The binder, a nanobody, covers a largely hydrophobic surface where helices meet the edge of a β-sheet in an ABM domain-containing protein from Actinomycetes. All structures here are modeled, and every effect on binding is a prediction drawn from them rather than a measurement.

Target sequence: MPYFVEFVHYRTDLPEDRLVALRSAAILAVRDAHPDLLSVPALSRGEDGSWTDVWIYRTQEAAEKANAGAGDIPEFTAFAGALSGVEITAGHMPESAVSPL

Starting nanobody: QVQLQESGGGLVQAGGSLRLSCAAAGRTSSIFNMGWFRQAPGKEREFVGTMLWVYGSAYYADSVKGRFIISRDNAKNTVYLQMNSLKPEDTAVYYCAASRGYDYRSEDDYYWGQGTQVTVSS

Modelled complex:
Amino acid sequence: MPYFVEFVHYRTDLPEDRLVALRSAAILAVRDAHPDLLSVPALSRGEDGSWTDVWIYRTQEAAEKANAGAGDIPEFTAFAGALSGVEITAGHMPESAVSPL
Amino acid sequence: QVQLQESGGGLVQAGGSLRLSCAAAGRTSSIFNMGWFRQAPGKEREFVGTMLWVYGSAYYADSVKGRFIISRDNAKNTVYLQMNSLKPEDTAVYYCAASRGYDYRSEDDYYWGQGTQVTVSS
């Protein structure tokens, strides 16, 4: 089955180091609760100052379960609360499309 | 399958406030965003605002920004629309809408409530 990838676009008033710290805590807590969160391999800043954040799940169903439960994870809500203008696009990634980084 | 039930509509004077509620039932884990559209007589249904459920972020049409506030109660799977500084132009049937799609402005992937009438008298 293909992996499911969410591209999360957002802005924040936080300094980069603070954003990364909140994000790292959120990733660990979400993966502990939802082991089918497989990888969160990239966080990039665009020219307009917005961020693109890449979250990879084993399946679309796994992403739906994690999204439904995210409001109960304190580290995630602390991270999410620092964000504005959040938009998500998503797609399916062939399993063979994985590359080293 | 998601079922949506609106409540809280009514008649209010211009400058007044109303609060709408919408409760979701069924397969609510598939909801990506939940919010509101409205339709005035003889007009196309228009986006009012939505909340991206996982992040708790709210988005608004320009015509209501600063006057309307979306909030939620996660335990009840309920979204609220607080409508302040109401104008006669806000008169419409307000529909709760829940989407499984990622484009919250597209109507193609929405579940819809039956609507609740809001009337603003001058």

Numbering is sequential along each chain, with no antibody scheme. In the starting design, the binder's CDR2 loop places Tyr55 among target Val8, Phe76, Ala80, Leu83, Val86 and Ile88. Beside it, Val54 meets target Asn67 and Phe76, while Leu52, Ser57 and Tyr59 lie against target Val86. The binder's Leu52, Phe32 (CDR1) and Tyr102 (CDR3) all touch target Ile88.

## Variant 1: Y59R

Y59R is predicted to boost binding over the starting design. Binder Tyr59 rests on target Val86 and hydrogen-bonds to its backbone. Arg59 instead lies along target Glu87 and forms a salt bridge with it, while binder Ser57 picks up a hydrogen bond to the Val86 backbone. The gain probably comes from adding a charge pair while keeping that backbone engaged. This variant becomes the running best.

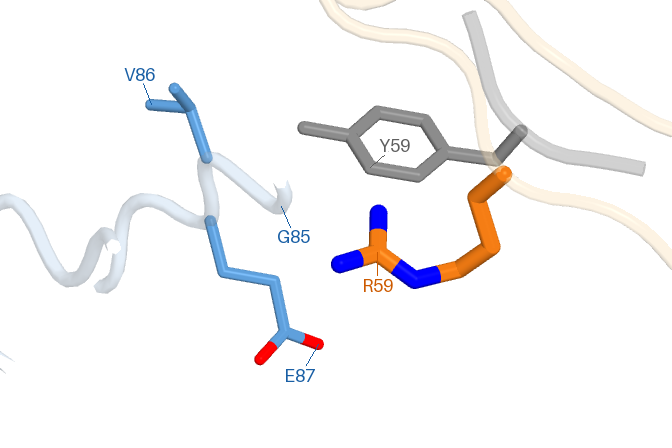
Y59R near target Gly85, Val86 and Glu87, with the old side chain in gray, the new one in orange and target residues in blue. Only one of the repeated predictions is pictured each time, with dashes for its possible hydrogen bonds; the description keeps to bonds found in a majority of the models.

## Variant 2: F32L+Y55W+Y102N

With F32L+Y55W+Y102N, predicted affinity falls sharply, and the model cannot place the binder reliably. All three original aromatic residues touch target Ile88. Tryptophan may crowd the pocket that holds binder Tyr55, and the smaller leucine and asparagine may leave gaps, but these effects cannot be separated.

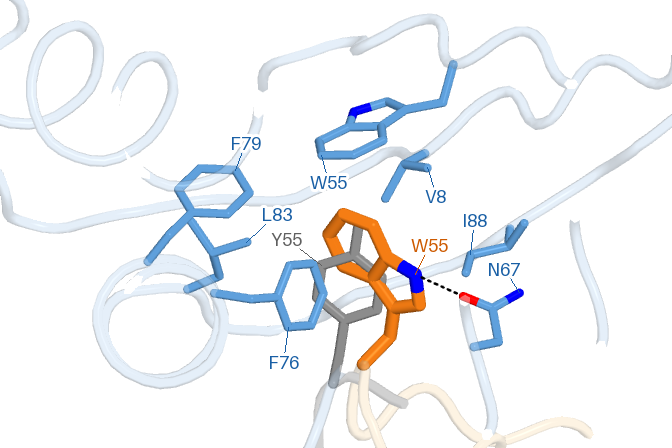
Y55W with target Val8, Trp55, Asn67, Phe76, Phe79, Leu83 and Ile88.

## Variant 3: Y102P

The predicted effect of Y102P is strongly negative, and no dependable pose remains. Binder Tyr102 contacts target Phe4, Glu6, Ile88 and Ala90 and hydrogen-bonds to Glu6. Proline has neither the reach nor the hydroxyl to do this, and it may also distort CDR3.

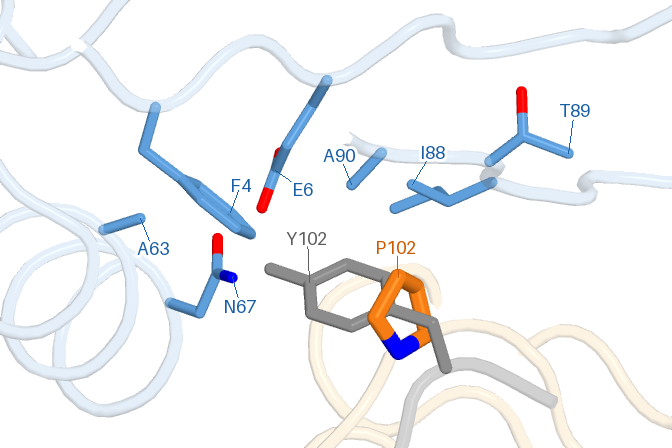
Y102P with target Phe4, Glu6, Asn67, Ile88 and Ala90 among the residues drawn.

## Variant 4: S106N

S106N leaves predicted affinity essentially unchanged. Neither serine nor asparagine at this CDR3 position makes lasting contact with the target, which likely explains the indifference. The running best keeps Ser106.

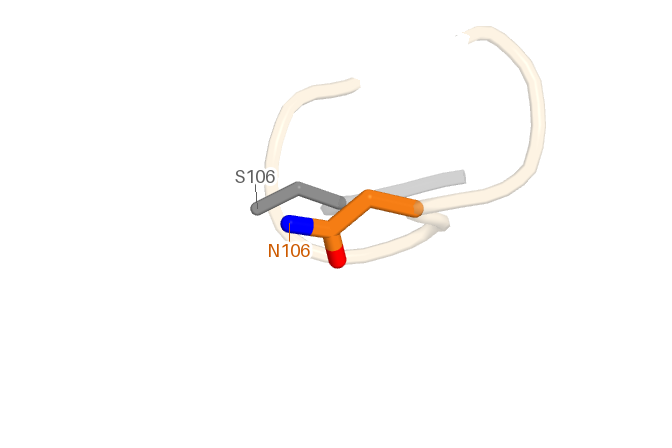
S106N, with no target residue near enough to be drawn.

## Variant 5: L52N+S57P+Y104L

L52N+S57P+Y104L is predicted to diminish binding greatly, leaving the binder's position uncertain. Asparagine puts a polar group where binder Leu52 covers target Val86 and Ile88, and proline cannot donate a hydrogen bond to the Val86 backbone in place of Ser57. Binder Tyr104 only grazes target Glu87, so the CDR2 substitutions are the likelier causes, though none is isolated.

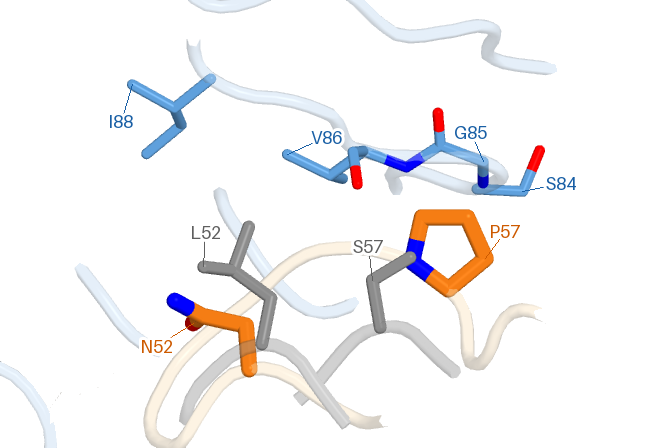
S57P and L52N, overlaid on the earlier design's pose, near target Ser84, Gly85, Val86 and Ile88.

## Variant 6: S30G+F32T+R100E

Predicted affinity rises with S30G+F32T+R100E. Binder Gly30 brushes target Glu64, Thr32 gives up the contact Phe32 made with target Ile88, and position 100 has no persistent contact before or after. Binder Tyr102 gains a hydrogen bond to target Asn67 and stops packing against Glu6, although it still hydrogen-bonds to it. These shifts do not clearly explain the gain, and no single substitution can be credited. All three pass into the running best.

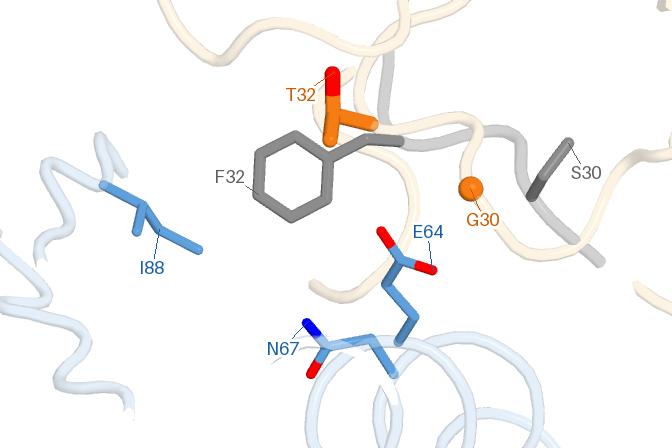
F32T and S30G near target Glu64, Asn67 and Ile88.

## Variant 7: S29T+Y55F+S57T

For S29T+Y55F+S57T, the predicted effect is strongly negative, with no trustworthy model of the complex. Each substitution is chemically modest. Phenylalanine drops the hydroxyl of binder Tyr55, while threonine adds a methyl group both at Ser57, against target Val86, and at Ser29, which skims target Glu64 and Ala68. The fit around CDR2 may be tight, but the cause is unresolved.

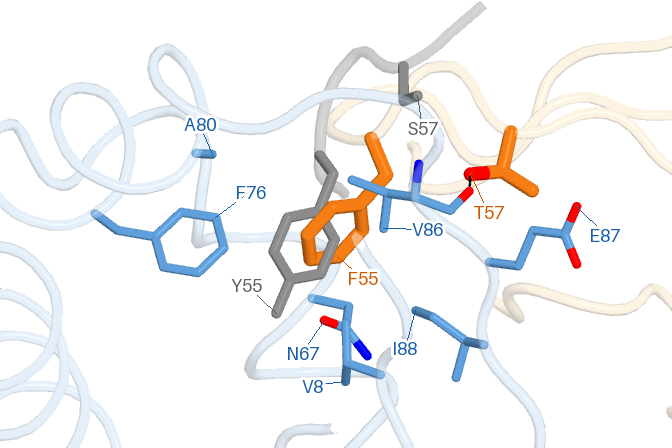
Y55F and S57T with nearby target residues, including Val8, Phe76, Ala80, Val86 and Ile88.

## Variant 8: G30E+Y55I+S57M

G30E+Y55I+S57M makes predicted affinity fall steeply, and the binder has no reliable placement. Isoleucine is hydrophobic but probably too short to fill the pocket as binder Tyr55 does. Methionine removes the Ser57 hydroxyl beside target Val86, and binder Glu30 may repel target Glu64. Any of these could contribute.

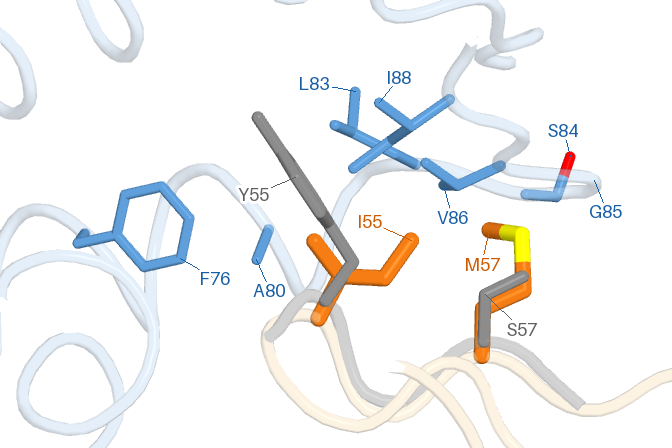
Y55I and S57M, overlaid on the earlier design's pose, near target Phe76, Ala80, Leu83, Val86 and Ile88.

## Variant 9: Y55I+S57Y+Y102L

Y55I+S57Y+Y102L is predicted to diminish binding severely, and the pose is unresolved. Besides shrinking binder residue 55, it puts a bulky ring where Ser57 meets the target's Val86 backbone. Leucine at binder position 102 might still cover target Ile88 and Ala90, but its side chain cannot hydrogen-bond to Glu6 or Asn67.

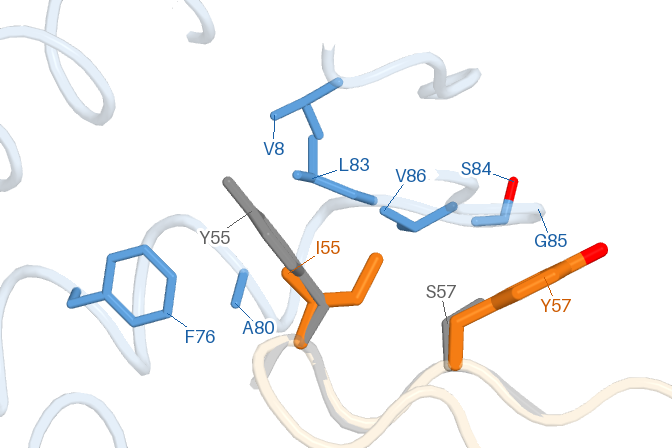
Y55I and S57Y, overlaid on the earlier design's pose, near target Val8, Phe76, Ala80, Leu83 and Val86.

## Variant 10: R59Y

The reversion R59Y has a large negative predicted effect. It removes the salt bridge to target Glu87, and no convincing pose is found. Because Tyr59 supports a pose in the starting design, the substitutions from variant 6 may have left the binder more dependent on Arg59, perhaps through the loss of Phe32.

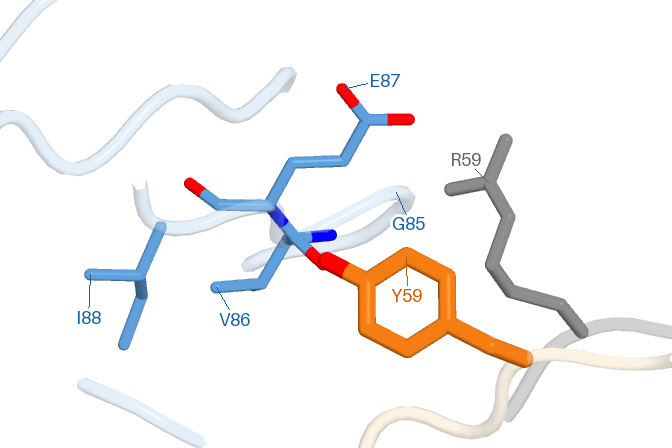
R59Y beside target Gly85, Val86, Glu87 and Ile88.

## Variant 11: Y55T+S57D+Y102L

Predicted affinity falls heavily with Y55T+S57D+Y102L, and the model settles on no firm arrangement. Threonine likely leaves much of the binder's Tyr55 site empty, aspartate brings negative charge near target Val86 and Glu87, and leucine lacks the Tyr102 hydroxyl. Their individual shares are unknown.

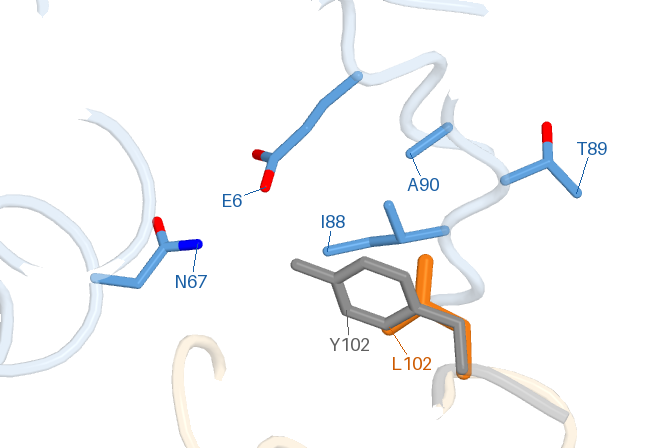
Y102L, overlaid on the earlier design's pose, with target Glu6, Asn67, Ile88, Thr89 and Ala90.

## Variant 12: N33L+Y104R+R105D

N33L+Y104R+R105D is predicted to boost binding. Where binder Tyr104 makes only glancing contact with target Glu87, Arg104 lies against it, forms a salt bridge and hydrogen-bonds to the target's Val86 backbone. Arginine's long side chain, ending in a charged hydrogen-bond donor, suits both partners. Binder positions 33 and 105 make no sustained target contact in either form. Arg104 is thus the plausible source of the gain, though it is not tested alone. This variant becomes the running best.

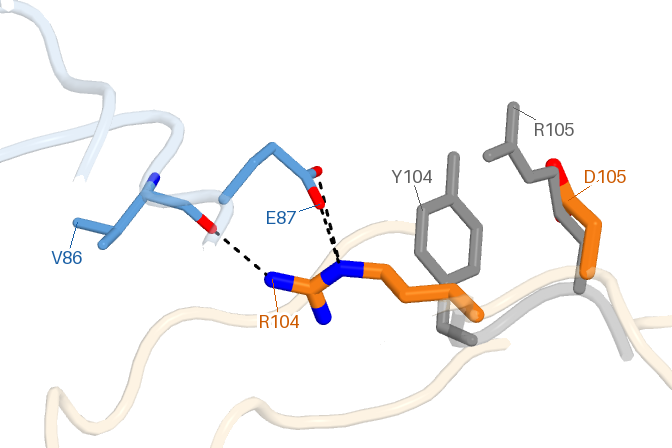
Y104R and R105D near target Val86 and Glu87.

## Variant 13: R59N

With R59N, predicted affinity falls markedly. The short, neutral Asn59 loses the salt bridge to target Glu87 and only brushes Val86. Binder Arg104 also loses its contacts with both target residues. This suggests that Arg59 helps hold the arrangement Arg104 needs, so the second arginine is no replacement for the first.

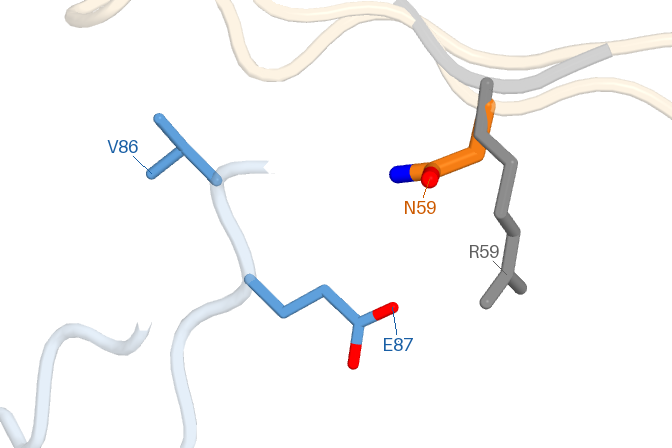
R59N beside target Val86 and Glu87.

## Variant 14: L52E

L52E has a negative predicted effect. Binder Glu52 still lies against target Val86 and Ile88, as Leu52 does, so the penalty probably comes from placing a carboxylate on a nonpolar surface, close to the acidic target Glu87. The running best keeps leucine.

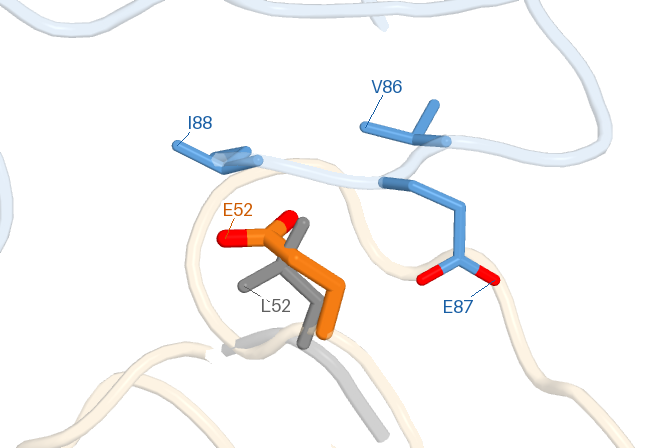
L52E with target Val86, Glu87 and Ile88.

## Variant 15: Y55N

Y55N is predicted to diminish binding drastically, and no credible pose survives. This substitution isolates binder Tyr55, whose ring sits among target Val8, Phe76, Ala80, Leu83, Val86 and Ile88. Asparagine is probably too small and polar for that pocket. Size and polarity may not be the whole requirement, since the variants containing phenylalanine or tryptophan also fare poorly, albeit alongside other substitutions.

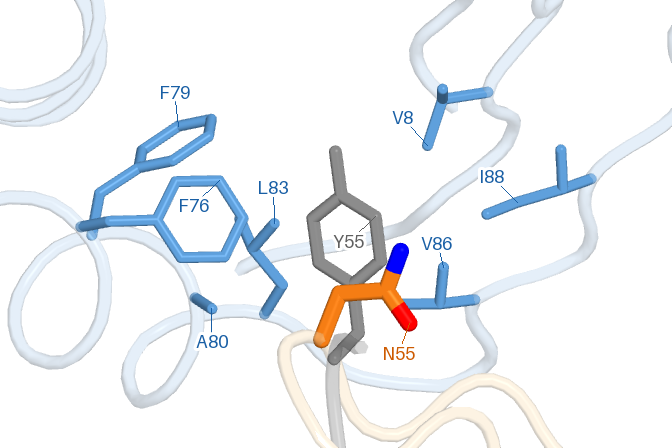
Y55N among target Val8, Phe76, Phe79, Ala80, Leu83, Val86 and Ile88.

## Variant 16: S29Y+L52Q+Y102E

The predicted effect of S29Y+L52Q+Y102E is strongly negative, and the binder's orientation is left undetermined. Glutamate at binder position 102 would face target Glu6, likely exchanging a hydrogen bond for repulsion. Glutamine puts a polar group at the nonpolar Leu52 site, and binder Tyr29 adds bulk near target Glu64 and Ala68. The loss cannot be assigned to any one of them.

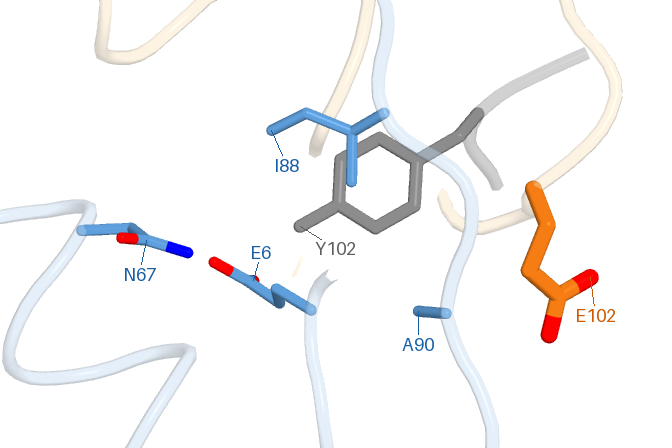
Y102E, overlaid on the earlier design's pose, with target Glu6, Asn67, Ile88 and Ala90.

## The final design

The best design overall is variant 12, which carries S30G+F32T+N33L+Y59R+R100E+Y104R+R105D. Its predicted affinity is far above that of the starting design, and its interface is modeled with confidence.

Final nanobody: QVQLQESGGGLVQAGGSLRLSCAAAGRTSGITLMGWFRQAPGKEREFVGTMLWVYGSARYADSVKGRFIISRDNAKNTVYLQMNSLKPEDTAVYYCAASEGYDRDSEDDYYWGQGTQVTVSS

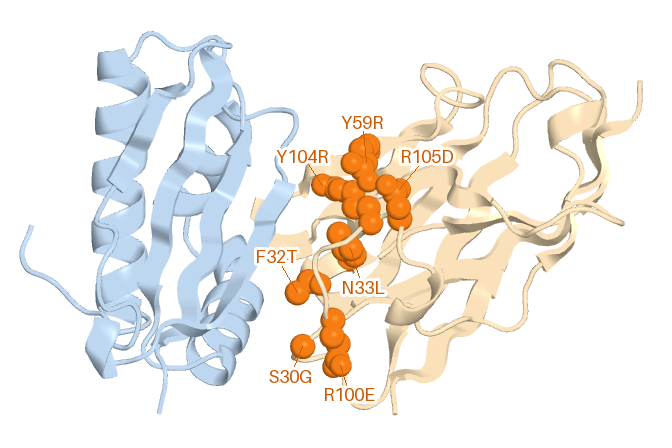
The whole final complex, with the target in pale blue, the binder in pale orange and the side chains that differ from the start as orange spheres.

## What this target wants

The predictions favor a hydrophobic center with polar contacts around it. On the binder, that means tyrosine at 55 to fill the pocket between target Val8, Phe76, Ala80, Leu83, Val86 and Ile88. A nonpolar leucine at 52 covers target Val86 and Ile88, and Val54, which is never varied, meets Asn67 and Phe76. Tyrosine at binder position 102 combines a ring for target Ile88 and Ala90 with a hydroxyl for Glu6.

At the target's Val86–Glu87 edge, the predictions favor arginines at binder positions 59 and 104 to pair with Glu87, with the evidence most direct for Arg59. The small Ser57 hydrogen-bonds to the target's Val86 backbone and appears worth keeping, although it is only ever replaced in combination.

The predictions argue against replacing binder Tyr55 or Tyr102, putting an acidic or polar side chain at 52, or giving up the positive charge at 59. Binder Phe32 is dispensable in at least one combination, and the exchange of serine for asparagine at 106, away from the interface, makes no appreciable predicted difference.